# Reshaping a minibinder for an HD domain-containing protein

Our target was an HD domain-containing protein from Pseudomonadota: MAQHMLQGAALAEAEDAPDHLIAAALLHDIGHYTSEFGPYSPDDTEDNHHDDAGAEVLKHFFPPVIVDCVRLHVAAKRYLCATDPAYFDRLSPASVHTLHLQGGPMSAEEVAAFEAEPHFKEAVRVRIWDEGGKDPDMQSPDFAHYIPLLERVRDA

We began with this 72-residue minibinder: SEIREMIVFILKLAAKLPKKERAEVLKFFKDYFDKNKEDGDPEDVVFIAEFNSVVASDENLDEIIKELEKRL

Predicted complex (target, then binder):
Amino acid sequence: MAQHMLQGAALAEAEDAPDHLIAAALLHDIGHYTSEFGPYSPDDTEDNHHDDAGAEVLKHFFPPVIVDCVRLHVAAKRYLCATDPAYFDRLSPASVHTLHLQGGPMSAEEVAAFEAEPHFKEAVRVRIWDEGGKDPDMQSPDFAHYIPLLERVRDA
Amino acid sequence: SEIREMIVFILKLAAKLPKKERAEVLKFFKDYFDKNKEDGDPEDVVFIAEFNSVVASDENLDEIIKELEKRL
Repeated sequence: MAQHMLQGAALAEAEDAPDHLIAAALLHDIGHYTSEFGPYSPDDTEDNHHDDAGAEVLKHFFPPVIVDCVRLHVAAKRYLCATDPAYFDRLSPASVHTLHLQGGPMSAEEVAAFEAEPHFKEAVRVRIWDEGGKDPDMQSPDFAHYIPLLERVRDA
Repeated sequence: SEIREMIVFILKLAAKLPKKERAEVLKFFKDYFDKNKEDGDPEDVVFIAEFNSVVASDENLDEIIKELEKRL
């Protein structure tokens, strides 16, 4: 279900984020169509390389900042878990389950490598909206609402 | 559904790509659909079947997108 991705975009939009970050929040999970609201699924042991595959698709159409937010999506989660204890305490049960499959909080060496990425701050912002977009009671706009924004940010 | 609308949007962009890059995008969605074809909304099953028949043929992607749009 795309409701999670729409909620992430709606949170970014409500904070008056730039269009490219709203688009990144909307598209961040294109490689993970198994992200559903509620408790984790036992089947969430599937390949964690979907972030790379999704980013490889999007690079044909969108600028590097958007592509990098998608590529770094799991890394940003692991980064926040290592650097912000409050973030870890607020993870959904599904996000905790997938964190363990993804290698847990970052080591100091991984943190340093992540902070060398040109768009790591943007990826962290998008991850926070992604985690906030896991509320089954939250309403969001339809995908059609975001089509004009996507047309504005894609490579012309 | 919202996912079907997003997929159609991306396919419309892919139709403008050179053939090799377009094939990469189509392969991405085919791989996703193959992993998820067993469970789903009946409308998703029909949509996936239409998409897969398209990828297997040499038909024009623009015509195919029009057929998928009818199922939104």

First, the site. It was largely helical, with the target's I30, V57 and F61 forming one hydrophobic patch and its F143, I147 and L150 another. The target's D142, E151 and R154 added charge. The binder faced this surface with its first two helices.

Every structure and outcome here came from computed models and their scoring, with nothing measured. A script chose the replacements, and each variant was compared with the baseline, the best design up to that point.

## 1. E2D/I7V

In the binder's first helix, E2 lay against the target's L6 and D142 and hydrogen-bonded to its F143 backbone. Binder I7 had no steady contact.

The pair was predicted to be advantageous and became the baseline. D2 kept the hydrogen bond and added packing against target F143. The shorter acid may have eased repulsion from target D142, though neither replacement was tested alone.

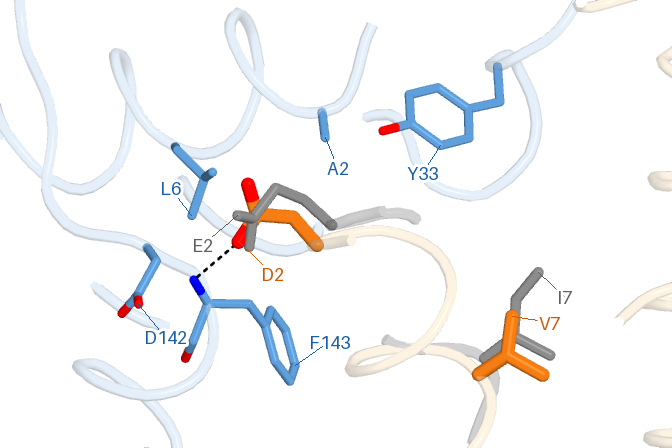
E2D/I7V near target L6, D142 and F143, with old side chains gray, new ones orange and target residues blue. Throughout, dashed lines are the polar contacts of just the one model drawn; the text goes by what most predictions agree on, which may be fewer bonds.

## 2. E5M/F9N/L13D

Along the same helix, E5 touched target F143, F9 covered target F143, I147, L150 and E151, and L13 met target F61 and R154.

This variant was far inferior by the score and could not be placed reliably. Putting small polar groups at two hydrophobic contacts probably undermined the interface.

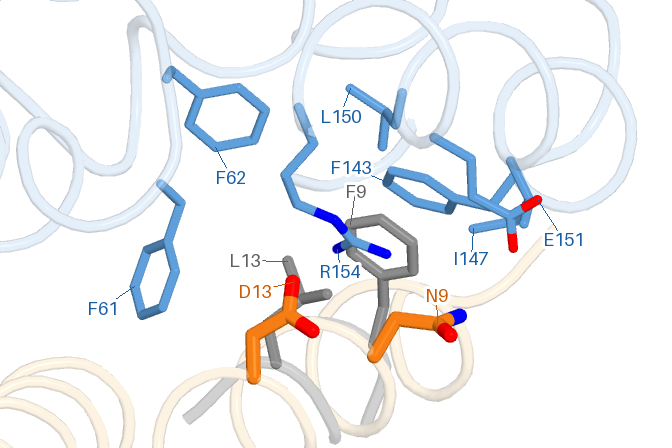
F9N/L13D beside target F61, F143, I147 and R154.

## 3. E5F/M6T/I10Y/E21S

Binder E5 and M6 both touched target F143, with M6 also reaching target I30. I10 grazed target F61, and E21 rested on target H60.

The combination was computed to be highly unfavorable. No dependable binding geometry emerged, so the contacts could not tell us which replacement was responsible.

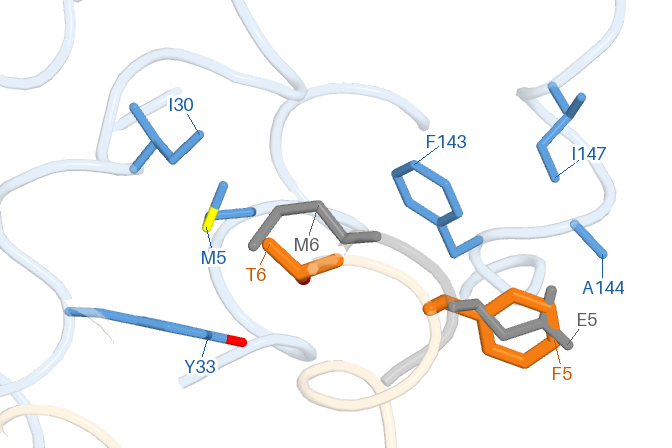
E5F/M6T overlaid on the baseline pose, near target I30, Y33 and F143.

## 4. M6L/L17V/F28I

M6 met target I30 and F143, and the loop residue L17 met target H60 and F61. On the second helix, F28 spanned target I30, G31, A53, G54 and V57.

These replacements were predicted to be damaging. The binder shifted, and although its L6 kept the same partners, V17 only brushed target F61 and I28 lost target I30, G31 and G54. The smaller, branched side chains probably lacked reach.

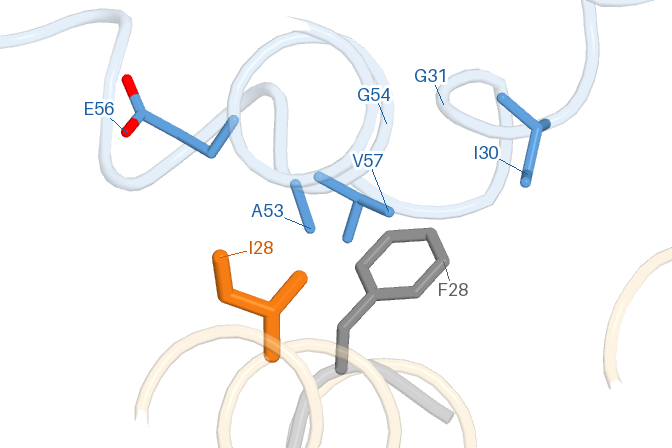
F28I among target I30, G31, A53, G54 and V57.

## 5. D2F/L17Y/E21P

D2 held the hydrogen bond to the target's F143 backbone, L17 touched target H60 and F61, and E21 also touched that histidine.

By the score, the variant was inferior. F2 found hydrophobic neighbors but lost the hydrogen bond, while Y17 gave up target H60 and hydrogen-bonded to target D155. P21 kept its contact but may have strained the helix. Any of these could have contributed.

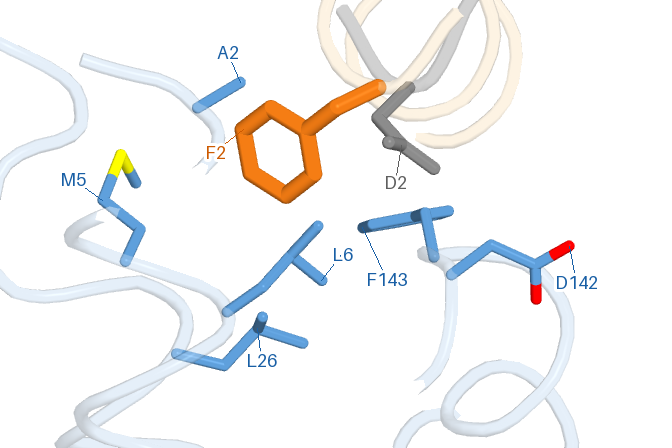
D2F beside target M5, L6, L26 and F143.

## 6. I3M/D62E

I3 touched target A2, whereas D62, on the binder's fourth helix, had no lasting contact.

The pair was predicted to be tolerated, leaving the baseline unchanged. Neither new side chain engaged the target steadily, suggesting that the contact with target A2 mattered little.

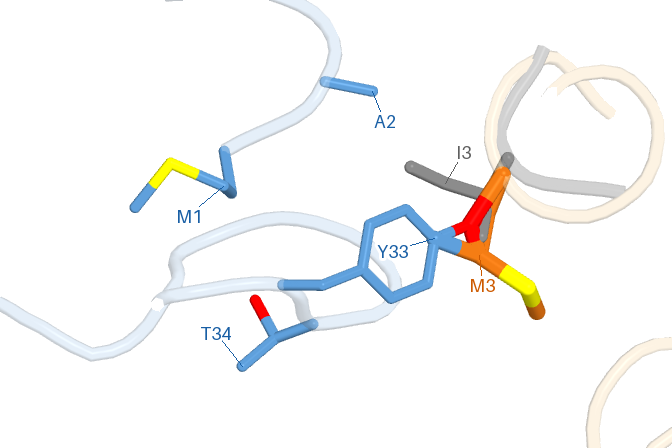
I3M near target M1, A2 and Y33.

## 7. L13K/A14V/F28L

L13 lay against target F61 and R154, A14 skimmed target F61, and F28 covered the patch around target G31 and G54.

The computed outcome was unfavorable. K13 formed a salt bridge with target E151 but sat near the positive target R154. L28 retained only target G54 and V57. Repulsion, reduced packing or both may have outweighed the salt bridge.

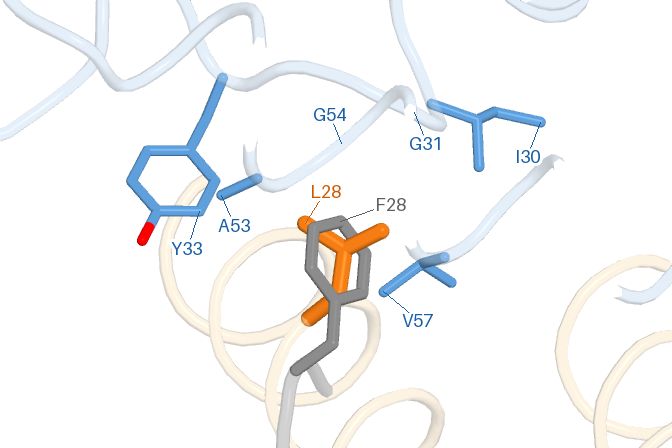
F28L facing target I30, A53, G54 and V57.

## 8. F9Y/A15L

F9 rested on target F143, I147, L150 and E151, while A15 had no regular target partner.

The variant was level with the baseline by the score and was not kept. Y9 preserved the ring's contacts and hydrogen-bonded to target E151, while binder M6 lost target I30. An extra hydrogen bond thus did not guarantee a predicted gain.

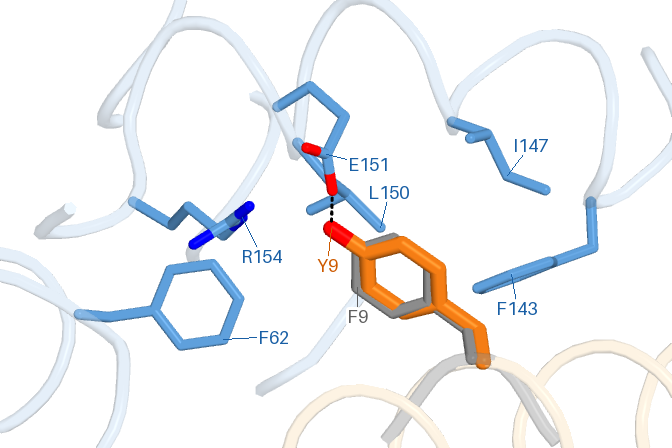
F9Y beside target F143, I147, L150 and E151.

## 9. E5M/E21D

The binder's E5 and E21 touched target F143 and H60, respectively.

Replacing them was computed to be neutral, and the baseline stayed. M5 added target A144 and D21 kept target H60, suggesting that neither contact required glutamate.

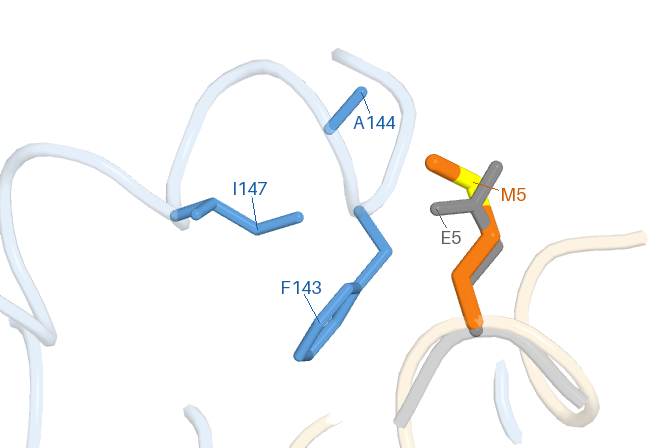
E5M near target F143, A144 and I147.

## 10. F28L/N36H/D39Y

F28 stretched between target I30 and V57. In the following binder loop, N36 grazed target T34 and D39 made no steady contact.

This set was predicted to be damaging. H36 reached target M1 and Y33, but L28, despite gaining target T34, lost target I30, G31 and A53. Again, the lost ring was a likely cause, since flat aromatics can lie closely over glycine and alanine.

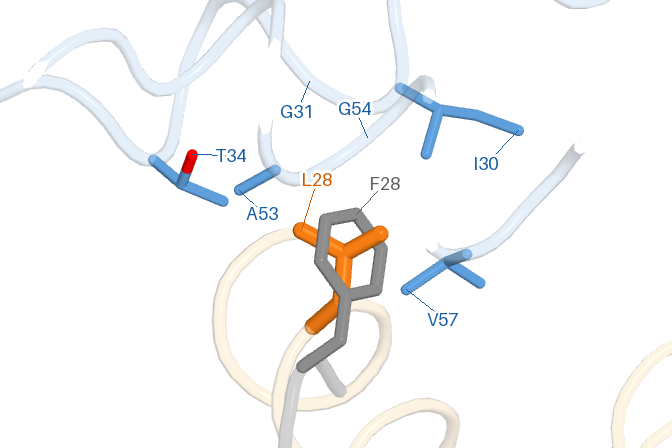
F28L among target I30, T34, G54 and V57.

## 11. F9N/I10F/F28W

F9 and F28 occupied the two hydrophobic patches, while I10 only just reached target F61.

The replacements were predicted to be severely damaging, and the binder's placement became uncertain. F9N, shared with variant 2, was a plausible cause, although the larger rings at binder positions 10 and 28 could not be cleared of blame.

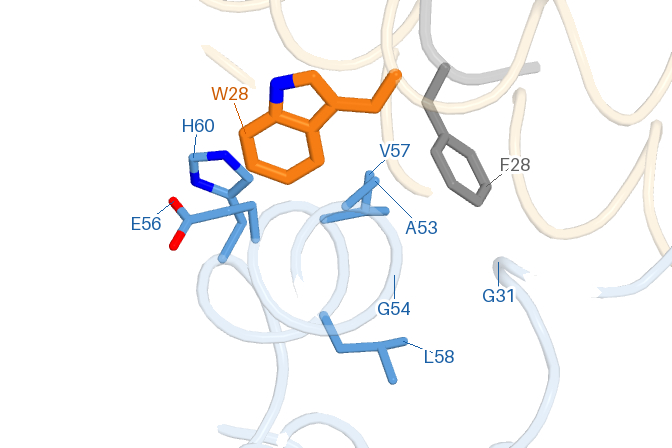
F28W overlaid on the baseline pose, near target G31, G54 and V57.

## 12. I3L/F9Y/K35G/N36M

I3 touched target A2, and F9 sat on the patch around target I147. K35 had no stable partner, and N36 brushed target T34.

Superior by the score, this variant became the baseline. Y9 hydrogen-bonded to target E151, M36 settled against target Y33, and L3 and G35 made only glancing contacts. Binder F28 and Y32 gained target T34 and I30, respectively. Since F9Y had brought no gain in variant 8, repacking around the end of the second helix may have helped.

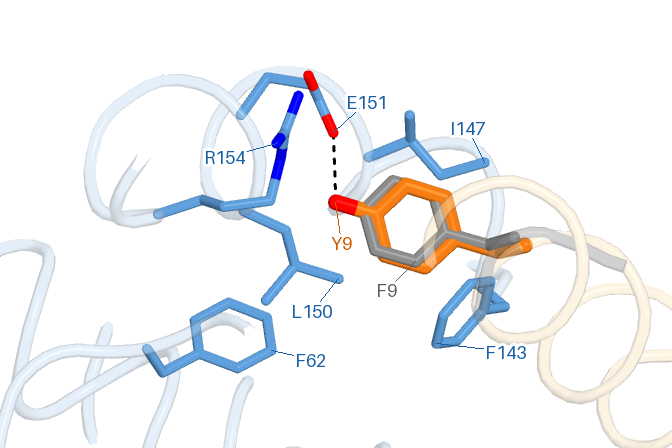
F9Y among target F143, I147, L150 and E151.

## 13. D2E/Y9A

D2 hydrogen-bonded to the target's F143 backbone. Y9 covered target F143, I147 and L150 and bonded to target E151.

The pair was computed to be strongly unfavorable. E2 kept its hydrogen bond, though near the like charge of target D142, while A9 touched only target I147. Losing the ring probably cost the most, in keeping with both F9N variants.

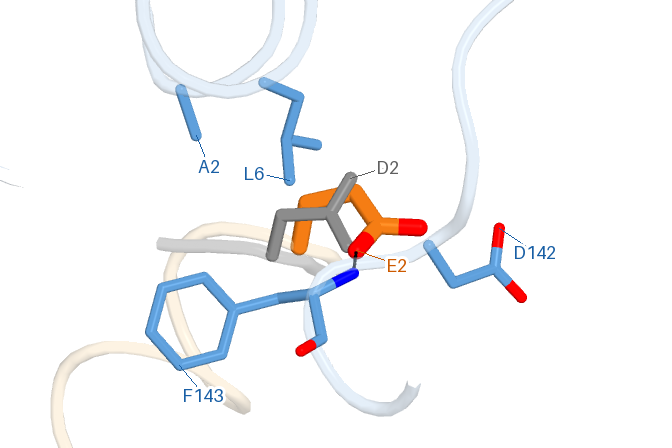
D2E beside target L6, D142 and F143.

## 14. E21L/Y32L/M36Y

E21 met target H60, Y32 met target I30 and Y33, and M36 also leaned on target Y33.

Together, the replacements were predicted to be tolerated, but were not carried forward. L21 kept its partner, L32 moved to target G31, and Y36 to target T34. These positions apparently allowed several ways of packing.

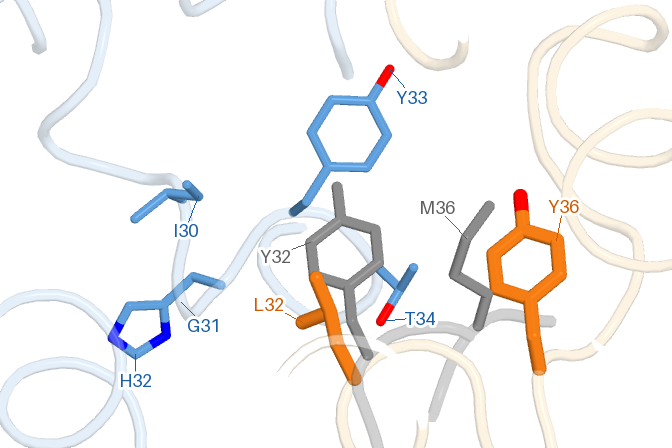
Y32L/M36Y near target I30, G31, Y33 and T34.

## 15. L3M/I10W/V46A

L3 lightly touched target A2, and I10 skimmed target V57 and F61. V46, on the third helix, had no steady contact.

The computed result was favorable, giving us a new baseline. M3 and A46 made no lasting contacts, but W10 nestled among target L27, I30, L58, F61 and F62. Its large indole probably drove the gain by filling hydrophobic space that isoleucine had left open.

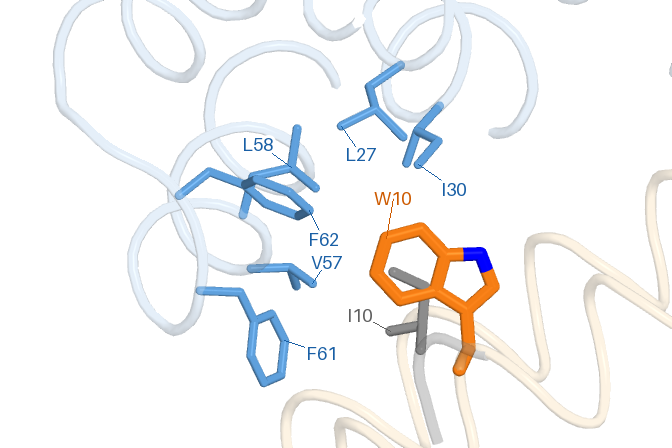
I10W among target L27, I30, L58, F61 and F62.

## 16. W10L/L17I

W10 occupied that hydrophobic pocket, and L17 lay against target H60 and F61.

The variant came out inferior by the score. I17 kept both partners, whereas L10 merely grazed target I30, F61 and F62. This supported the case for tryptophan, without isolating it.

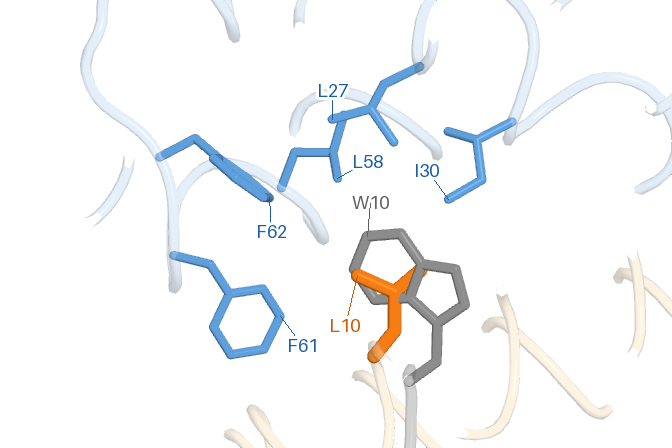
W10L facing target L27, I30, L58, F61 and F62.

## What this target wants from a binder

The best design was variant 15, far superior to the start by the score and confidently modelled. It carried E2D/I3M/I7V/F9Y/I10W/K35G/N36M/V46A: SDMREMVVYWLKLAAKLPKKERAEVLKFFKDYFDGMKEDGDPEDVAFIAEFNSVVASDENLDEIIKELEKRL

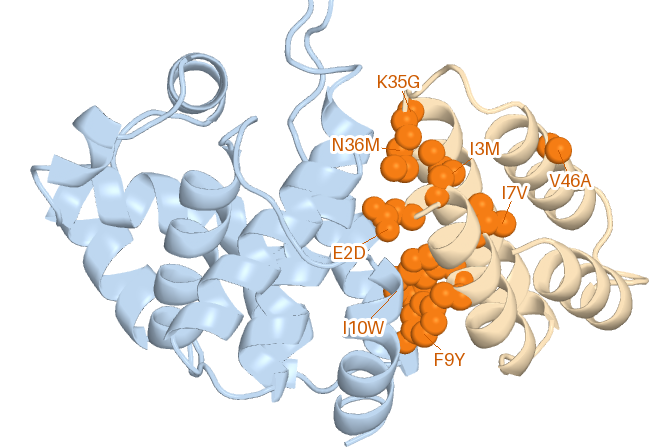
The final complex, with the target pale blue, the binder pale orange and side chains differing from the start as orange spheres.

The predictions favored three aromatic anchors on the binder: phenylalanine or tyrosine at 9 against target F143, I147 and L150, tryptophan at 10 reaching target L27, L58 and F62, and phenylalanine at 28 over target A53, G54 and V57. Around these, they favored leucines at 13 and 17 against target F61, and aspartate at 2 bonding to the target's F143 backbone. Binder positions 3, 5, 21, 32 and 36 accepted some variety.

They argued against shrinking the anchors, charging position 13, or trading the hydrogen bond at position 2 for bulk. Because replacements always came in groups, each of these preferences remained an inference.